Q: What is the target, and where does the binder sit?

A: It is the immunity protein Imm1 from Variovorax, possibly just one domain of it. The binder, a nanobody, is modelled against a site made mostly of strands and loops. All structures and binding effects here are predictions from computer-generated interfaces, not measurements.

Q: The target sequence is: MIDVTLNGELRAVASPQALRTALARFDADLPHYELWLCVPDGPSLCMLRSGPDAWLMHLRHPGDPGFTSEGDTARDGVAHYTLSNGQVDEYPLAWCIGLPRCHDAVVHFFASAGGRFDGVAWRES

The starting nanobody is: QVQLVESGGGLVQAGDSLRLSCAASGRFFGLRSYGWFRQAPGKERERVASISGLLGTTDYADSVKGRFTISRDNAKRTLYLQMNTLKPEDTAVYYCAAGWATRLDYWGQGTQVTVSS

Backbone model:
């Protein structure tokens, strides 16, 4: 069972297809979000989105330093992300990948019960 | 590998102050989320304080507001918890915690704080 949490709220998701549909709706309805997918005592995936910019963090298990997405390394600067508790964090734009690829990685994680999607370039933290 | 090492615990009298330190290793110190948690004997672990990444916004449990202060030193990669006006009910093992965004899921081994009356 995979827990899906959008901005701190648990969401019931029955299938990979339902998740893909939900992601399109989240992007349409919200200007930013923090999305977590968690396998209890197992891998987790976070998608952080601020407008058109989004990036991913994959954890293999609780306490893992993790893997960050690697986007366009020529992009200088940062984007600001408003998190589920109102805090604002700053992350490199170079980590950001396109929203469709973020969706692919999120759906893959769900369908594979925690797999790290090959279509993303990952950097071990 | 990320490591979190707490220090500064000990036995003190009610009303005393202590400062806990947490040395953090690994990449991206200024980008990770941090906090302090505590666990008293027979109780569940509870959040004491947290500090956000860039802006350093702090949040505290009601039971410690006005007495405890979380801070960090990015150059030393060290997280602090200043504990003033300590009470016997503050007795617990204190844990430094780290994670990403709002999820703190990586813990140190803890440091014991004992406050006698």
């Amino acid at each position: 069972m995979i827990d899906v949490t959008l901005n701190g709220e648990l969401r019931a998701v029955a299938s990979p297809q339902a998740l893909r549909t939900a992601l399109a709706r989240f992007d349409a309805d919200l200007p930013h979000y923090e999305l977590w997918l968690c396998v209890p005592d197992g891998p987790s995936l976070c998608m952080l989105r601020s407008g058109p910019d989004a990036w991913l963090m994959h954890l293999r298990h609780p306490g893992d330093p993790g893997f960050t997405s690697e986007g366009d390394t020529a992009r200088d600067g940062v984007a600001h992300y408003t998190l589920s508790n109102g805090q604002v964090d700053e992350y490199p734009l170079a980590w950001c990948i396109g929203l469709p690829r973020c969706h692919d990685a999120v759906v893959h994680f769900f369908a594979s019960a925690g797999g790290r999607f090959d279509g993303v370039a990952w950097r071990e933290s | 590998q990320v490591q979190l090492v707490e220090s500064g615990g000990g036995l003190v009298q009610a009303g005393d102050s202590l400062r806990l330190s947490c040395a953090a290793s690994g990449r991206f110190f200024g980008l990770r989320s941090y906090g302090w948690f505590r666990q008293a004997p027979g109780k569940e672990r509870e959040r004491v304080a947290s500090i956000s990444g860039l802006l350093g916004t702090t949040d505290y449990a009601d039971s410690v507001k006005g007495r405890f202060t979380i801070s960090r030193d990015n150059a030393k990669r060290t997280l602090y918890l200043q504990m003033n006006t300590l009470k016997p009910e503050d007795t617990a093992v204190y844990y430094c915690a780290a994670g990403w965004a709002t999820r703190l899921d990586y813990w140190g081994q803890g440091t014991q704080v004992t406050v006698s009356s």

How are variants compared?

A: Each is built on the best design so far, called the reference. Swapped residues are always the nanobody's, and the residues they touch are the target's. Numbering runs sequentially along each chain rather than by an antibody scheme.

Q: What do A101->G and T102->I do together in CDR3?

A: A101 rests against L48 and L83, while T102 hydrogen-bonds to E34 and S84. The predicted loss is large, and the variant has no reliable placement. Isoleucine lacks threonine's hydroxyl and glycine may loosen the loop, so either could be responsible.

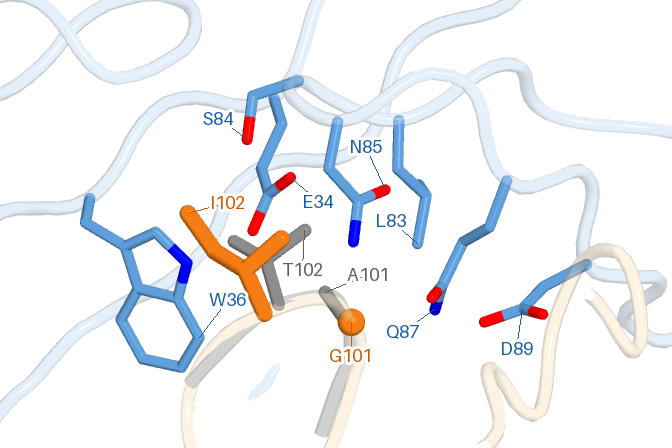
A101->G and T102->I overlaid near target E34, L83 and S84, with old side chains gray, new ones orange and target residues blue. In every panel, a dashed line is a polar contact in that particular model; a bond that most other predictions lack is treated as absent in the text.

Q: What about W100->Y?

A: This CDR3 tryptophan lies against W55, M57 and W95 and hydrogen-bonds to the P65 backbone. Computed binding goes down, and the binding position becomes uncertain. In this design, the larger ring may be needed as an anchor.

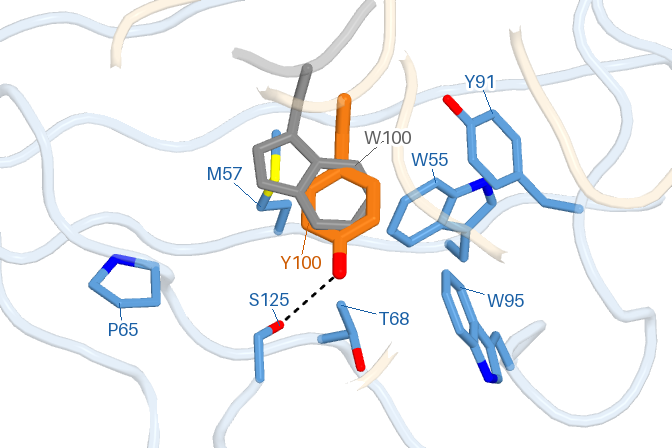
W100->Y with target W55, M57, P65 and W95.

Q: And T102->E with D105->S?

A: T102 bonds to E34 and S84, and D105 leans on P62. The modelled interface deteriorates, leaving no dependable pose. Glutamate could repel the acidic E34, though the serine's effect is not separated.

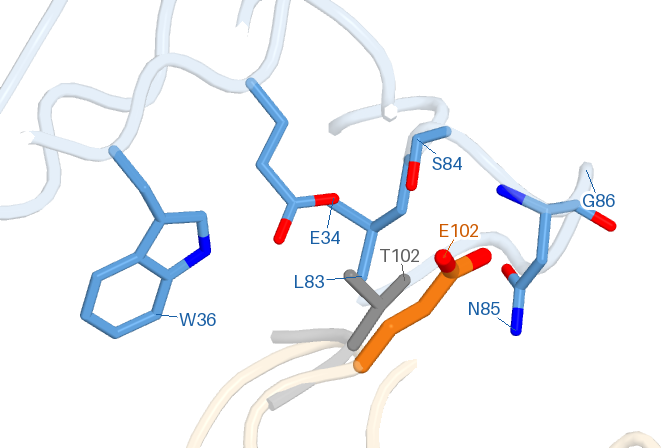
T102->E overlaid near target E34, S84 and N85.

Q: What happens with L55->P in CDR2?

A: L55 only brushes V88. The variant is predicted to bind worse and sits differently, with proline against N7, G8 and S84. Proline restricts the backbone and has no amide hydrogen, which may make it a poor neighbor for the target's strand.

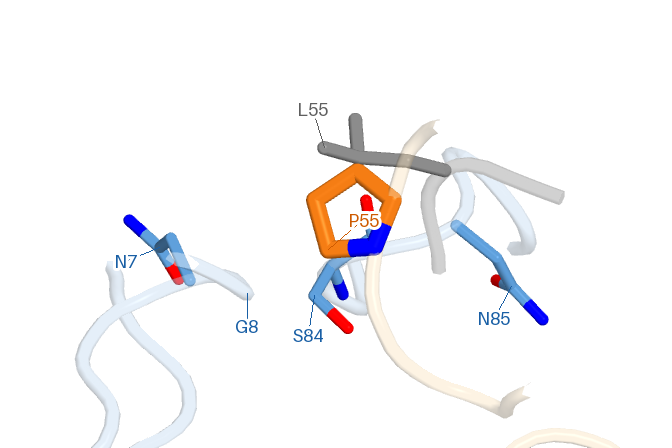
L55->P near target N7, G8 and S84, with the old binder laid onto the new pose.

Q: And T102->Q on its own?

A: This replaces the threonine that bonds to E34 and S84. Computed binding goes down sharply, with no trustworthy placement. Glutamine is polar too, so its length or shape is the likely problem.

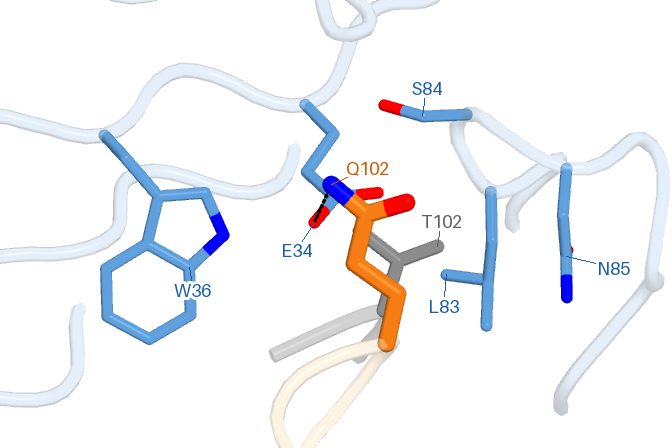
T102->Q with target E34, L83, S84 and N85.

Q: What does S52->Y do?

A: This CDR2 serine scarcely reaches Q87 and D89. The swap gives a predicted gain and becomes the reference. Tyrosine lies against Q87 and hydrogen-bonds to N85, probably spanning a gap that serine cannot. Elsewhere, nanobody V2 gains a backbone bond to target G63, while nanobody A101 loses contact with target L48.

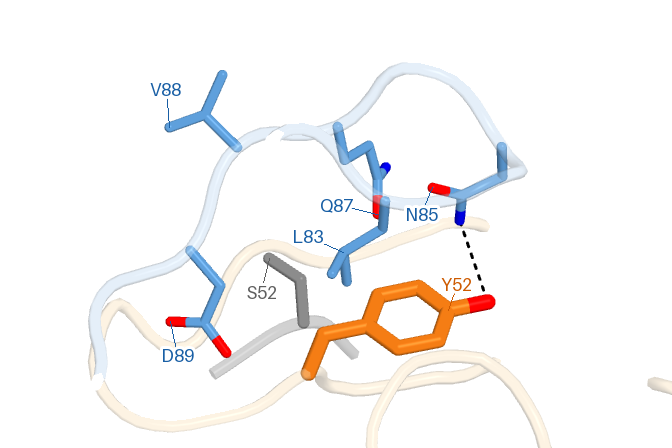
S52->Y with target N85, Q87 and D89.

Q: What about L55->I with T57->G?

A: In this reference, L55 lies along V88, D89 and E90, its backbone bonded to D89, and T57 touches Q87. Predicted binding is improved, and both swaps are kept. Isoleucine retains leucine's contacts, glycine hardly meets Q87, and nanobody Y52 settles against target N85. Isoleucine's liking for extended backbones or the room freed by glycine could explain it.

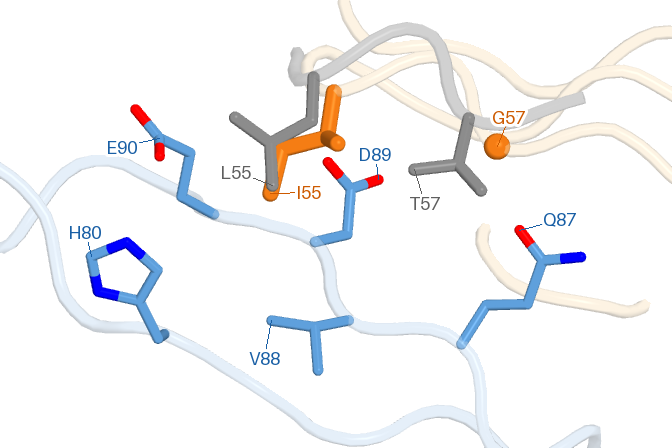
L55->I and T57->G with target Q87, V88, D89 and E90.

Q: And G57->S with L104->F?

A: G57 grazes Q87, and L104 in CDR3 has no lasting target contact. The modelled interface deteriorates greatly. Serine hydrogen-bonds to Q87 and phenylalanine stays off the target, but nanobody V2, R32 and T58 lose bonds to target G63, P65 and Q87, respectively. Either swap may shift the loops, outweighing the bonds gained.

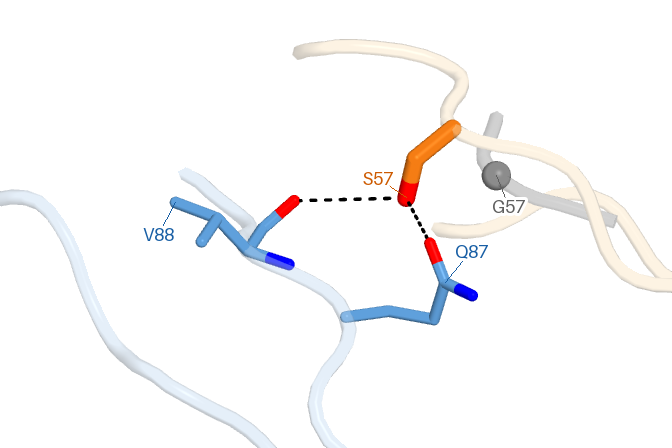
G57->S with target Q87 and V88.

Q: How does W100->Y fare on this reference?

A: W100 now touches W36, W55, M57, L59 and Y91. Predicted binding is essentially unchanged, and the reference stays. Tyrosine keeps W36, M57 and L59 and bonds to the P65 backbone, while nanobody D105 gains a bond to target G63. The CDR2 changes seem to make the smaller ring tolerable.

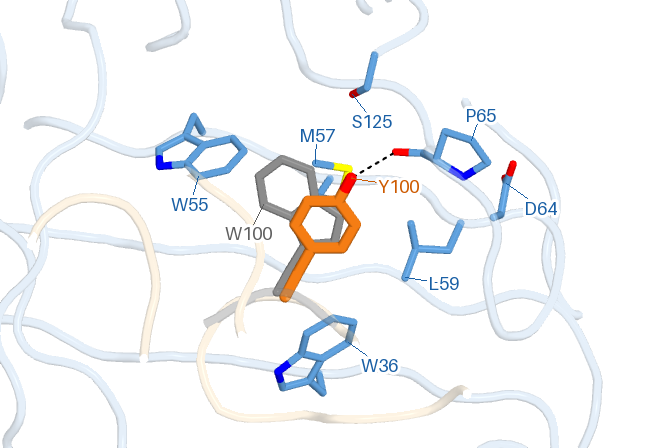
W100->Y with target W36, M57, L59 and P65.

Q: What do L54->I and I55->E do?

A: Both old residues touch E90 and bond to D89 through their backbones. The variant is predicted to bind far worse, in a different pose, with isoleucine on W36 and glutamate just reaching G8 and S84. Repulsion from the acidic D89 and E90 is plausible, although the swap at 54 may contribute.

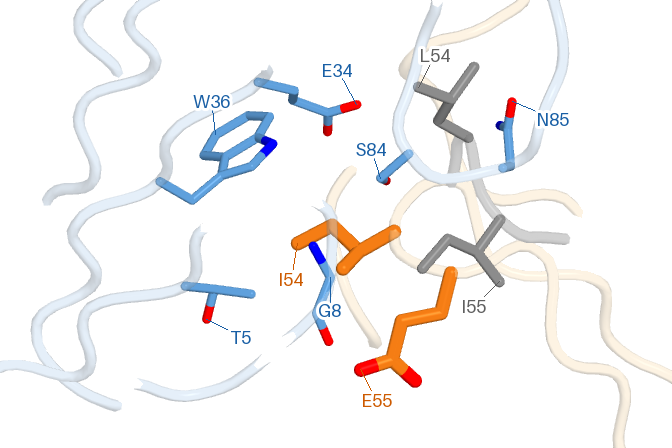
L54->I and I55->E near target G8, W36 and S84, with the old binder laid onto the new pose.

Q: And T102->H?

A: T102 bonds to E34 through backbone and side chain and nestles against L83, S84 and N85. The result is a predicted loss. Histidine bonds to E34 and S84 but gives up close contact with L83 and N85, suggesting that the ring fits this spot poorly.

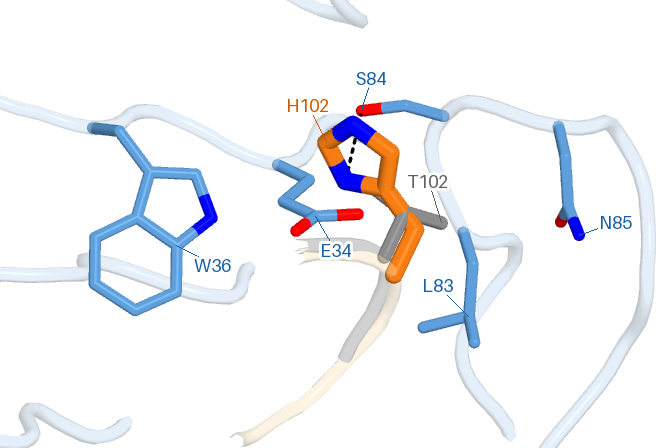
T102->H with target E34, L83, S84 and N85.

Q: What about R27->S with W100->Y?

A: R27 in CDR1 bonds to the E124 backbone and touches S125, but lies near the positively charged R123. W100 sits in the hydrophobic patch around M57. The modelled interface improves, and both swaps carry forward. Serine only skims S125, and tyrosine makes the same contacts as before. Since W100->Y alone is neutral on the same reference, R27->S seems to make the difference, perhaps by relieving charge repulsion.

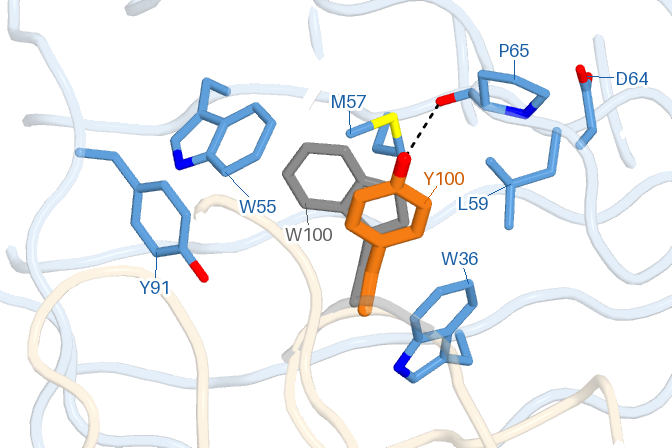
W100->Y with target W36, M57, L59 and P65.

Q: What happens with L31->V and I55->Y?

A: L31 in CDR1 rests on Y91 and W95, and I55 follows the strand from V88 to E90. Predicted binding is reduced. Tyrosine preserves the strand contacts, but valine no longer reaches W95, and nanobody D105 loses its bond to target G63. The shorter side chain at 31 is one possible cause.

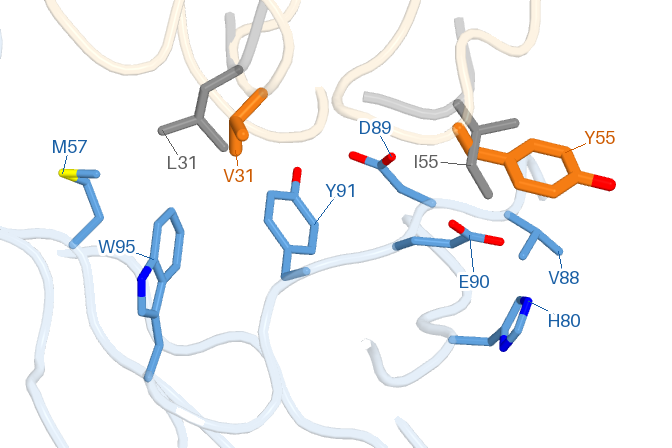
L31->V and I55->Y with target V88, E90, Y91 and W95.

Q: And T102->S with Y106->M?

A: T102 bonds to E34 beside L83, S84 and N85, and Y106 in CDR3 touches G63. Computed binding holds about level, so neither swap is kept. Serine bonds to E34 and S84 with less packing, and methionine still meets G63. A small hydroxyl side chain appears sufficient at 102.

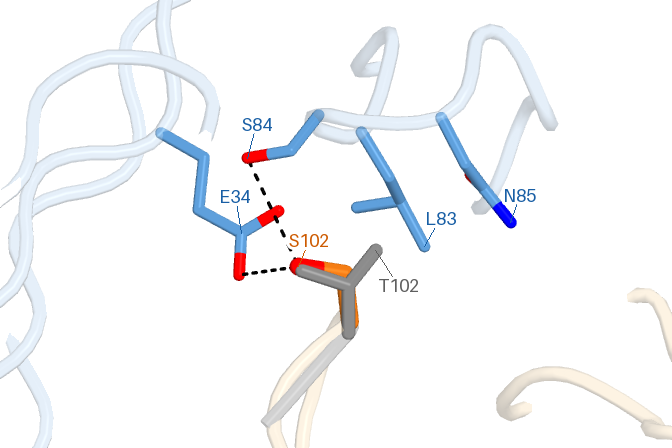
T102->S with target E34, L83, S84 and N85.

Q: What does F28->S do?

A: In the reference, this CDR1 ring leans only on S125, the last residue of the target sequence. Computed binding goes up, and the variant becomes the reference. Serine makes just faint contact with S125, so contacts do not explain the gain. Removing a poorly buried hydrophobic ring may help.

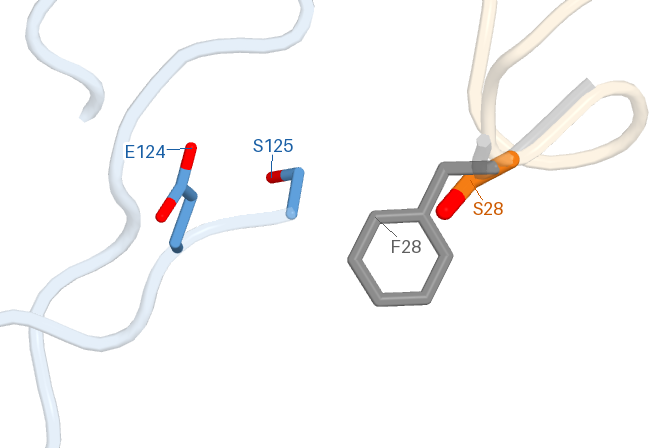
F28->S with target E124 and S125.

Q: What about L31->S with I55->R?

A: L31 covers Y91 and W95, and I55 touches V88, D89 and E90. The pair is predicted to bind worse. Serine loses W95 and hardly reaches Y91. Arginine keeps the backbone bond to D89 but loses V88 and forms no salt bridge with the nearby acids. Lost hydrophobic contact at either position could account for it.

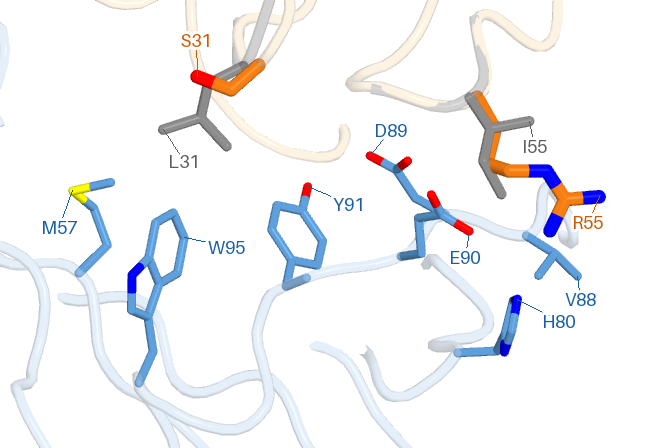
L31->S and I55->R with target V88, D89, E90, Y91 and W95.

Q: And R32->Q with A101->S?

A: R32 in CDR1 lightly touches G63, D64 and P65, and A101 sits against E34. There is a large predicted loss. Glutamine has no lasting target contact, while serine gains a hydrogen bond to E34. The contacts do not explain so big a drop, though losing a positive charge near D64 might matter.

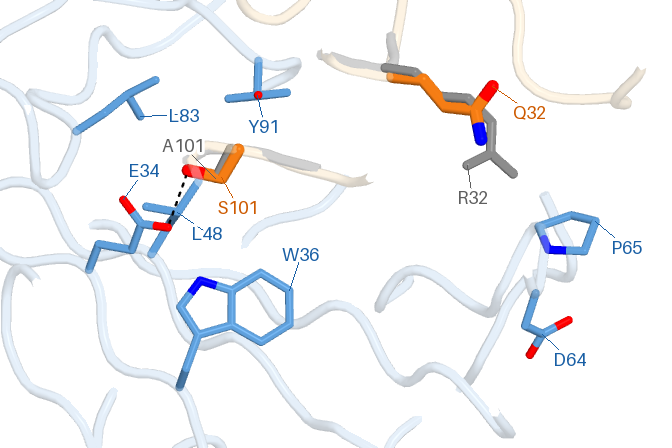
R32->Q and A101->S with target E34, D64 and P65.

Q: What does S27->A do?

A: S27 now just grazes P65. Predicted binding is about the same, and serine stays. Alanine skims P65 and S125, so the hydroxyl seems to add little.

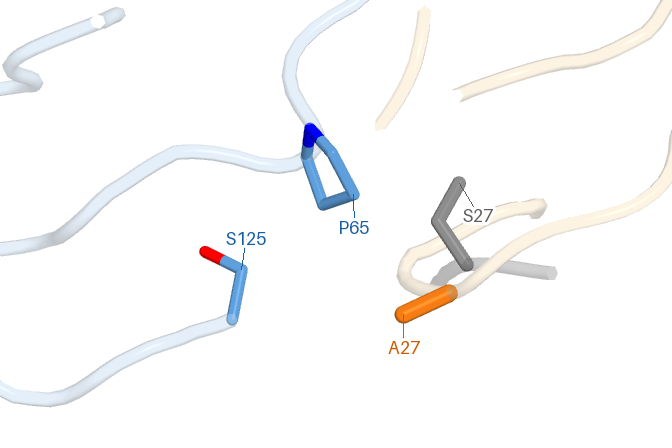
S27->A with target P65 and S125.

Q: Which design is best overall?

A: The one carrying R27->S, F28->S, S52->Y, L55->I, T57->G and W100->Y. It is predicted to bind far better than the start, with a confidently modelled interface.

Its sequence is: QVQLVESGGGLVQAGDSLRLSCAASGSSFGLRSYGWFRQAPGKERERVASIYGLIGGTDYADSVKGRFTISRDNAKRTLYLQMNTLKPEDTAVYYCAAGYATRLDYWGQGTQVTVSS

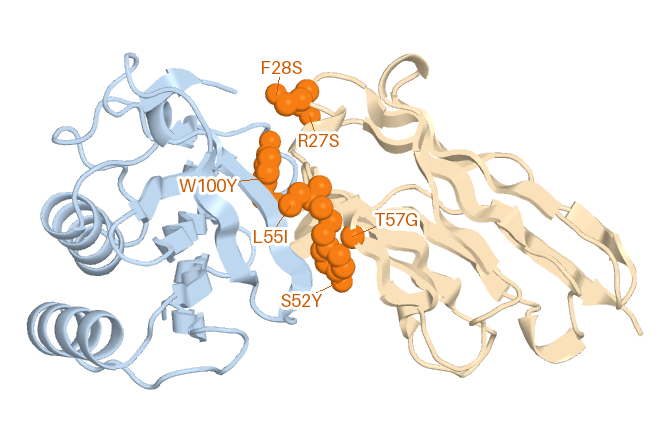
The final complex, with the target pale blue, the nanobody pale orange and changed side chains as orange spheres.

Q: What does this target want from a binder?

A: In CDR3, the predictions favor a small hydroxyl side chain at 102, bonded to target E34, and an aromatic ring at 100 against target W36, M57 and L59. Whether tyrosine can replace tryptophan there depends on the rest of the design. Nanobody R103 also meets target W36, C38 and S44, though no variant tests it.

In CDR2, they favor tyrosine at 52 reaching target N85 and Q87, and isoleucine at 55 paired with glycine at 57. The backbones of 54, 55 and 58 bond to target D89 and Q87. In CDR1, they favor leucine at 31 on target Y91 and W95, and small residues at 27 and 28.

They disfavor glutamine or histidine at 102, proline at 55 and, less certainly, like charges facing target E34, D89, E90 or R123. A new hydrogen bond is not enough to justify a swap, since several variants gain one and are still predicted to bind worse.